Designing a minibinder against a DNA methylase family protein

The target is a DNA methylase family protein.

Target sequence: MELELNKIYNEDCLEGMKKIPDNSIDLIVTDPPLHQNEKPLDLIKQCIMKHSNKGDVVLDGFIGSGTTAIACMSINRNYIGFELDEEYYNLASERIEKHKEILNNENDNTGTTR

Starting binder sequence: NLSGSKKFKVKNVIVNLFGLPPFIVFNPKDAIRRLRELVEKYDFSEEELKWIERILEFLELVKEATGEEDDEN

Predicted structure:
Amino acid sequence: MELELNKIYNEDCLEGMKKIPDNSIDLIVTDPPLHQNEKPLDLIKQCIMKHSNKGDVVLDGFIGSGTTAIACMSINRNYIGFELDEEYYNLASERIEKHKEILNNENDNTGTTR
Amino acid sequence: NLSGSKKFKVKNVIVNLFGLPPFIVFNPKDAIRRLRELVEKYDFSEEELKWIERILEFLELVKEATGEEDDEN
């Protein structure tokens, strides 16, 4: 089974990479989870933006707290992420869901109805 | 190894190590070399070294999957 875009997976990236379709990854980012709350999201966005195009697919084998996923969502990139540790996986999943809510609220802030 | 089947079309690897500025390299082979040089240069903690080892294992698989056969050279 091929992996879906814009998801993180609770599995070893070494195994997950075997499921990635040929010619599907444009950029690789590694962002290991070590006290990632202080990670500068804007810096990661700039790096991804400079080295990829809108719609490109970013692979992060160490999704950790989800910073790569959130950066991709913010700048119209697709992502695939792996996180072996179930606790980090759950934290990243929550952060991603919260970010989706933020993006929906930003659309509401344009002064129009939902 | 000359492979006709590439899994990835990766042109760049961005490595973000713990409070250091992210660095960008143009292929997985250079990322691996650079990481090993950093391990020799900086005094990383035991936990940081564990993550670096995992990153190195991941990059080795990426290197095999990219099969650098483009006429970049």

Every structure and outcome here is a computed prediction, and none is a laboratory measurement.

1. We begin with two binder loop swaps, K7→Q and K11→R, and predicted affinity is essentially unchanged. Q7 keeps the contact with target D22 and the backbone hydrogen bond to N23, while R11 only grazes target D26. Binder R54 gains a salt bridge to target D12, with no net benefit. We keep the starting design.

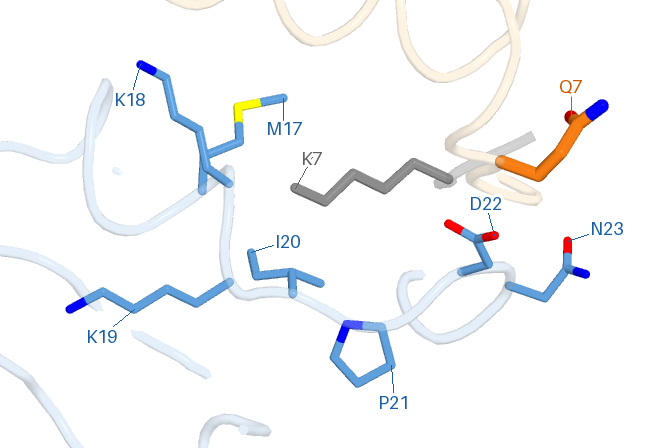
K7→Q beside target D22 and N23, with the old side chain gray, the new one orange and target residues blue. Each close-up shows one of several predicted models, with close polar atoms joined by dashes; the description keeps to bonds found in a majority of the models.

2. Next come F8→W in that loop and L61→A in the binder's second helix. Predicted affinity increases. Tryptophan keeps hydrophobic contacts with target M17, I20, I25 and L59 and adds a hydrogen bond to the P21 backbone, which a phenylalanine ring cannot make. The smaller A61 holds target M17 but gives up L14. The new bond may explain the gain, though neither swap is tested alone. Both carry forward.

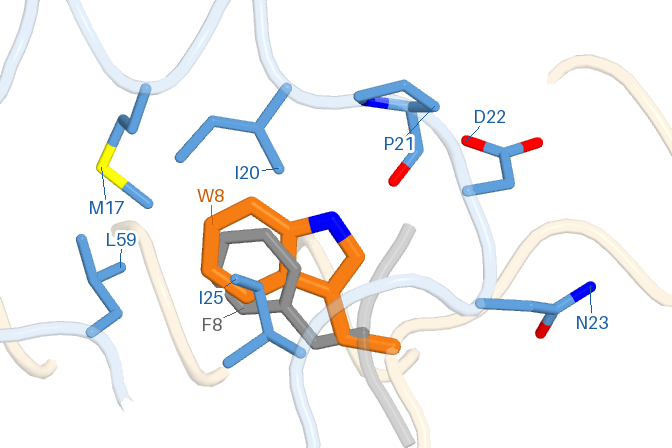
F8→W among target M17, I20, P21, I25 and L59.

3. With L17→V and I55→M, predicted affinity stays about level. Binder loop position 17 has no lasting target contact either way. In the second helix, M55 loses target T30 but retains P32 and F62, so another hydrophobic side chain seems tolerable there. Neither swap is kept.

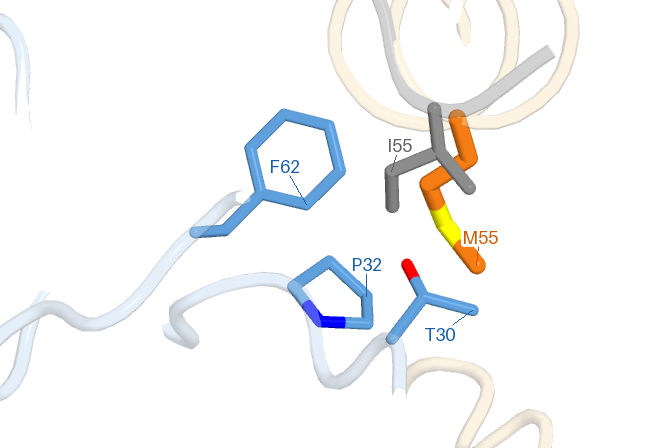
I55→M near target T30, P32 and F62.

4. The single loop swap K9→P is expected to help. Lysine rests against target N23, whereas proline meets both N23 and I25. Its ring also restricts the backbone, which may hold the loop in a shape that suits this surface. P9 joins the best design so far.

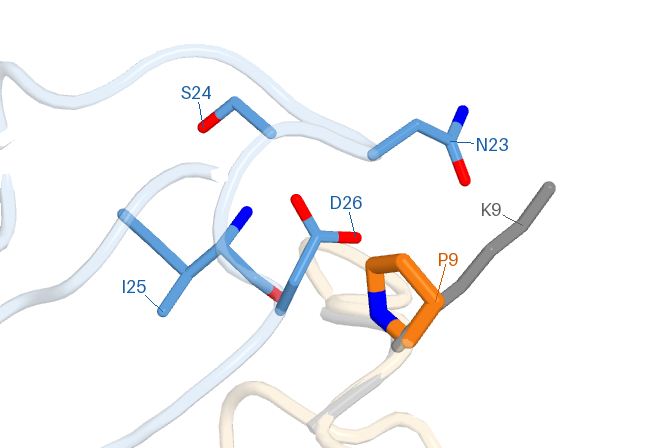
K9→P alongside target N23, S24, I25 and D26.

5. Now we try E47→P and I55→L, both in the second helix, and predicted affinity decreases. Position 47 loses target L34, and L55 keeps target T30 and F62 but loses P32. Binder N12 and I24 also stop leaning on target H51. Proline may disturb the helix, or leucine may fit less well. We drop both.

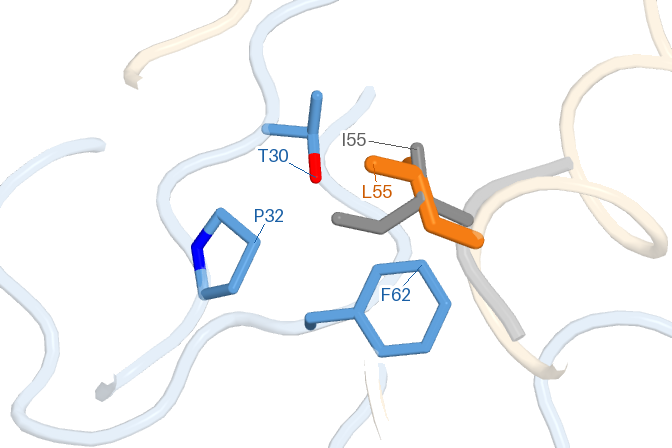
I55→L with target T30, P32 and F62.

6. For V10→W, predicted affinity decreases sharply. This loop valine nestles against target I25 and I28 and makes a backbone hydrogen bond with I25. Tryptophan loses the bond and only skims those residues, while binder W8 loses its bond to target P21. The site probably lacks room for so large a ring, and V10 stays.

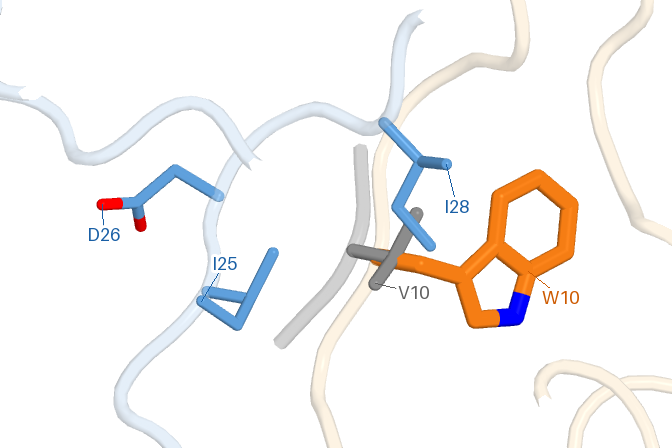
V10→W beside target I25, D26 and I28.

7. The loop pair K6→E and K7→Q is expected to hurt. K6 touches target D22 and hydrogen-bonds to the I20 and N23 backbones. E6 holds none of these, although Q7 picks up a bond to N23. Repulsion between glutamate and the acidic D22 is a plausible cause, but that swap is not isolated. Both lysines remain.

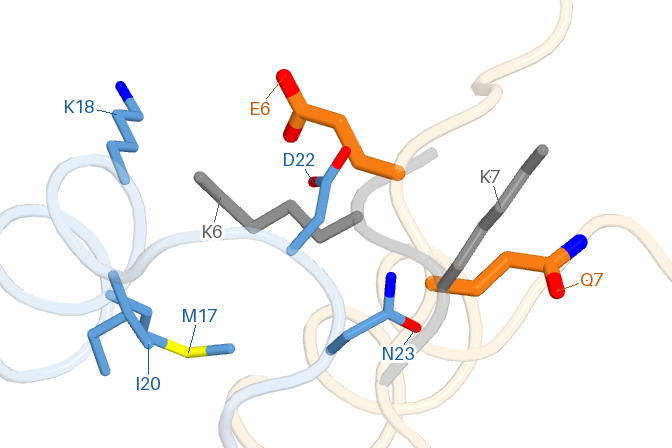
K6→E and K7→Q near target I20, D22 and N23.

8. With S5→H, predicted affinity decreases. This loop serine only brushes target D22, and histidine finds no lasting partner. So small a contact change does not explain the result. We keep serine.

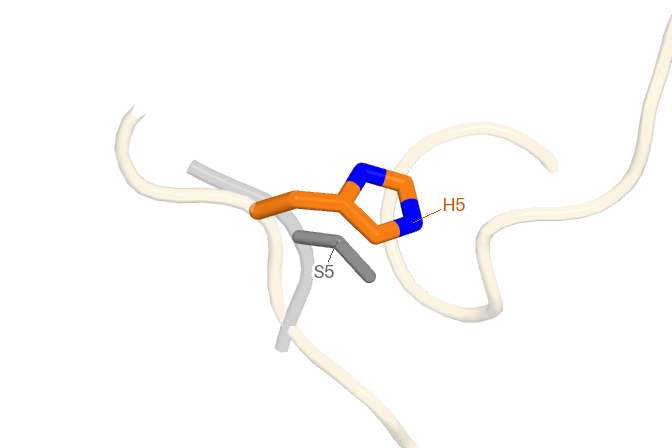
S5→H, with no target residue near enough to be drawn.

9. We combine two loop swaps, S3→L and F26→K, and predicted affinity increases greatly. Serine has no stable target contact, but leucine lies against target M17 and K18, plausibly extending the hydrophobic patch around binder W8. Binder position 26 stays off the interface, though lysine could act indirectly, so we cannot divide the credit. Both enter the best design so far.

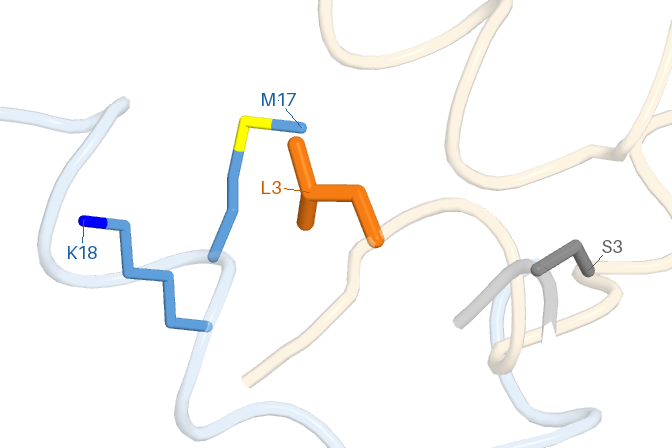
S3→L by target M17 and K18, with the old binder laid onto the new pose.

10. F18→M, in the loop after the first strand, is expected to hurt. Phenylalanine spans target P32 and L34, while methionine reaches only L34. A flat ring probably covers the proline better than a flexible chain does. F18 stays.

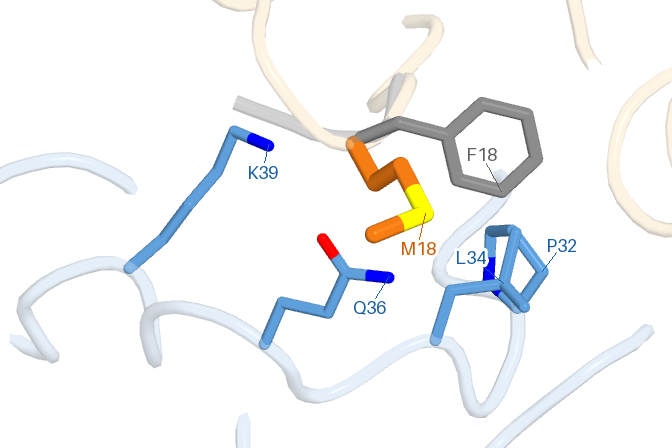
F18→M near target P32 and L34.

11. When we make K11→N, predicted affinity decreases. The loop's backbone hydrogen bond to target D26 survives, but the close fit against D26 and the salt bridge to target D56 disappear. This acidic pair appears to favor a long, positive side chain, and we retain lysine.

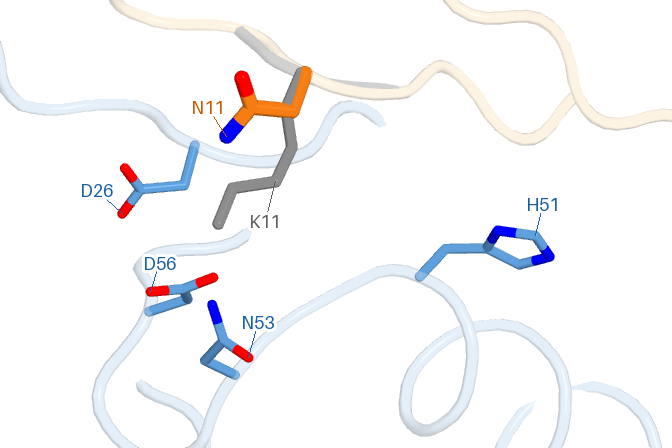
K11→N with target D26, H51, N53 and D56.

12. Together, P9→K and N12→A are expected to hurt. Lysine loosens the contacts with target N23 and I25, consistent with trial 4. In the first strand, A12 keeps the backbone bond to target I28 and still touches H51, but loses asparagine's hydrogen bond to the H51 backbone. Either loss could matter, and neither swap is kept.

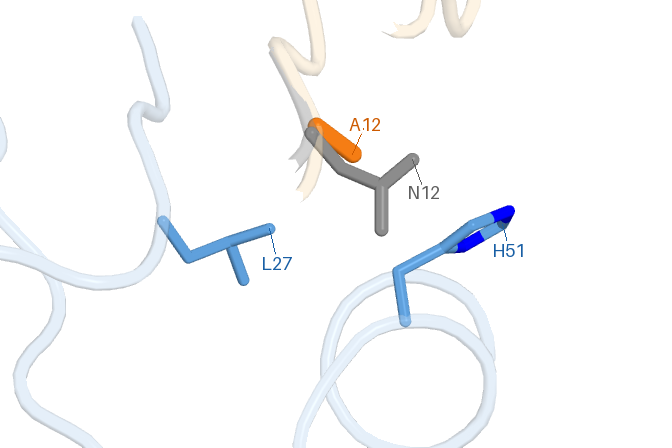
N12→A beside target L27 and H51.

13. P22→A leaves predicted affinity about where it is. This loop position loses its contact with target L43, and binder N16 loses a hydrogen bond to target D31. Both interactions therefore look dispensable here, but with no gain we keep proline.

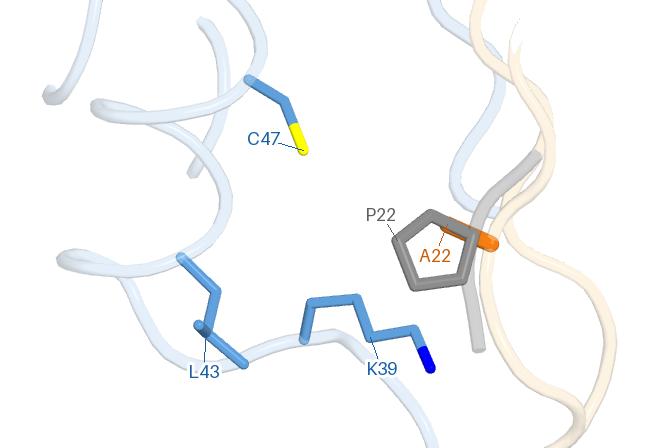
P22→A near target K39, L43 and C47.

14. Next are P9→N and I14→W, and predicted affinity decreases steeply. N9 has only glancing contact where proline meets target N23 and I25. In the first strand, W14 preserves the backbone bonds to target I28 and T30 and touches V29 and C47, but loses L27 and I48. A poorly fitting ring and a looser loop may both contribute. We discard the pair.

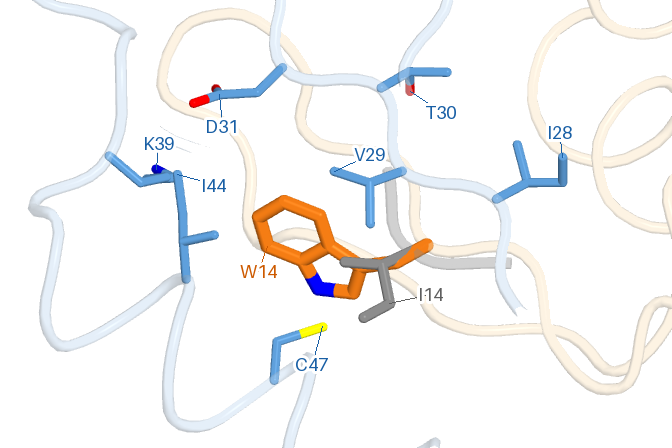
I14→W among target I28, V29, T30 and C47.

15. V15→T with F18→M is expected to hurt. Strand position 15 only grazes target T30 either way. M18 trades target P32 and L34 for H35, and binder K11 loses its salt bridge to target D56. Since F18→M alone is unfavorable, the missing ring is the likelier cause. Neither is kept.

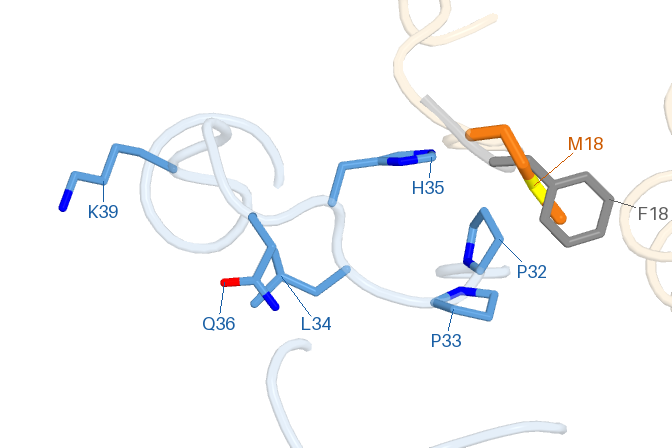
F18→M beside target P32, L34 and H35.

16. With L3→M and F58→I, predicted affinity decreases. M3 preserves the contacts with target M17 and K18. In the second helix, F58 reaches target C13, M17, I28, T30, L59, G61 and F62, whereas isoleucine retains only C13 and F62. That suggests an underfilled hydrophobic pocket, though the swaps are not separated. L3 and F58 remain.

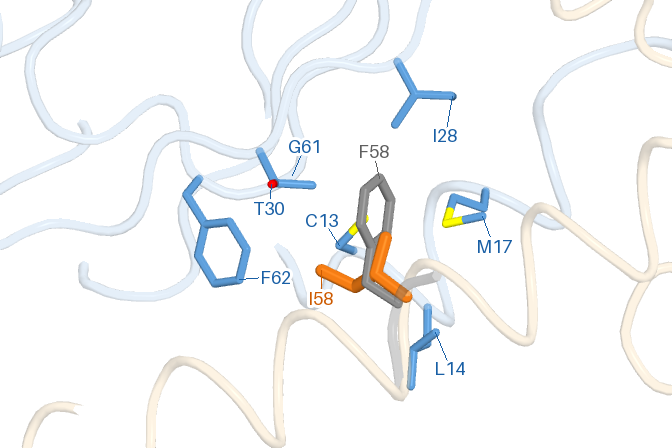
F58→I among target C13, M17, I28, T30, G61 and F62.

17. W8→F and N12→S are expected to hurt badly. F8 loses target L59 and the hydrogen bond to the P21 backbone. S12 keeps its backbone bond to target I28 but loses H51 altogether, and binder V10 lets go of target I25. Weakening both ends may loosen this whole stretch, so we keep W8 and N12.

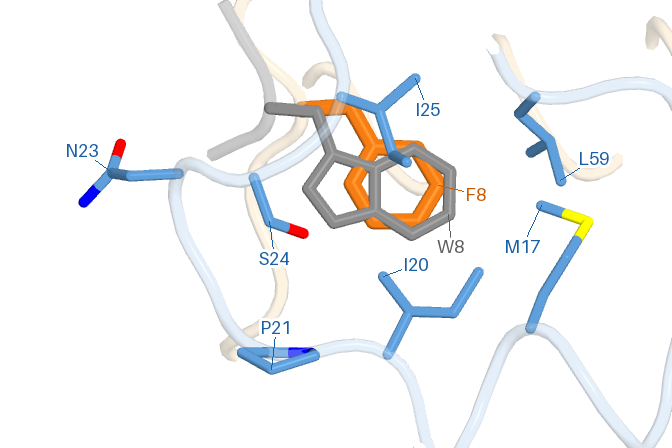
W8→F with target M17, I20, P21, I25 and L59.

18. K7→R makes no clear difference to predicted affinity. Both loop residues are positive and only brush target N23, so this side chain probably contributes little. K7 stays.

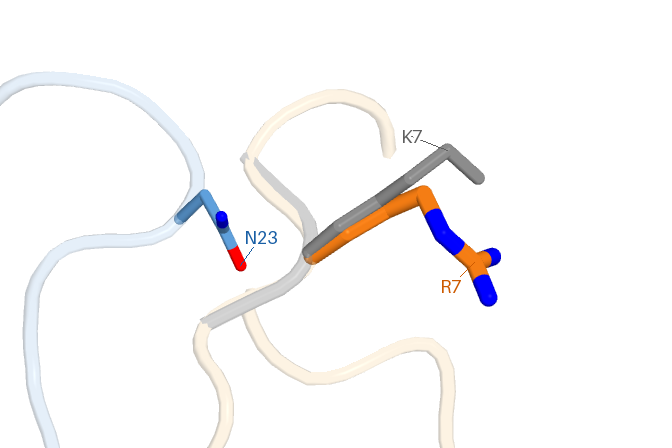
K7→R beside target N23.

The best design overall is the one from trial 9. It carries S3→L, F8→W, K9→P, F26→K and L61→A, and its predicted affinity is far above that of the start, with a confidently modelled interface.

Final binder sequence: NLLGSKKWPVKNVIVNLFGLPPFIVKNPKDAIRRLRELVEKYDFSEEELKWIERILEFLEAVKEATGEEDDEN

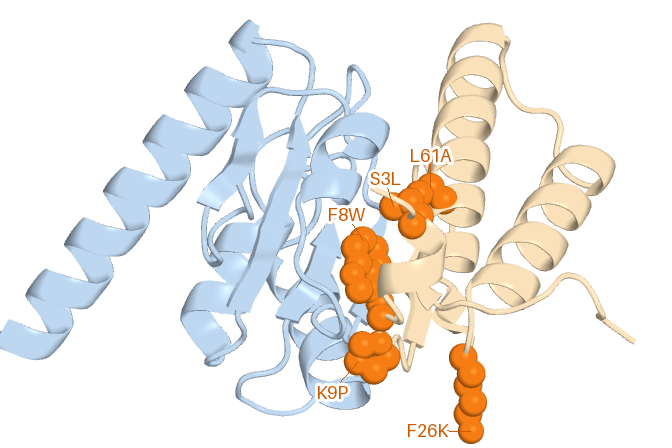
The final complex, with the target pale blue, the binder pale orange and side chains that differ from the start as orange spheres.

So what does this target want? In the binder's opening loop, the predictions favor hydrophobic cover for target M17 from L3 and W8, with the tryptophan also donating a hydrogen bond. They favor a rigid P9 and a compact V10 against target I25, and positive K6 and K11 facing target D22 and D56.

The binder's first strand pairs with the target backbone at I28 and T30. Here the favored designs have a hydrogen-bonding asparagine at binder position 12 and a branched, hydrophobic isoleucine at 14. Beyond it, aromatic F18 covers target P32 and L34, and F58 fills the pocket beside target F62. Binder W51 and I55 also line that surface, although W51 is never varied and position 55 appears to accept methionine.

Binder positions 7, 17 and 22 look tolerant of the swaps tried. The predictions argue against a bulky ring at 10, histidine at 5, losing the charge at 11 and losing the ring at 18. With less certainty, because the swaps come in pairs, they also disfavor an acid at 6, tryptophan at 14, proline at 47 and smaller side chains at 8, 12 and 58.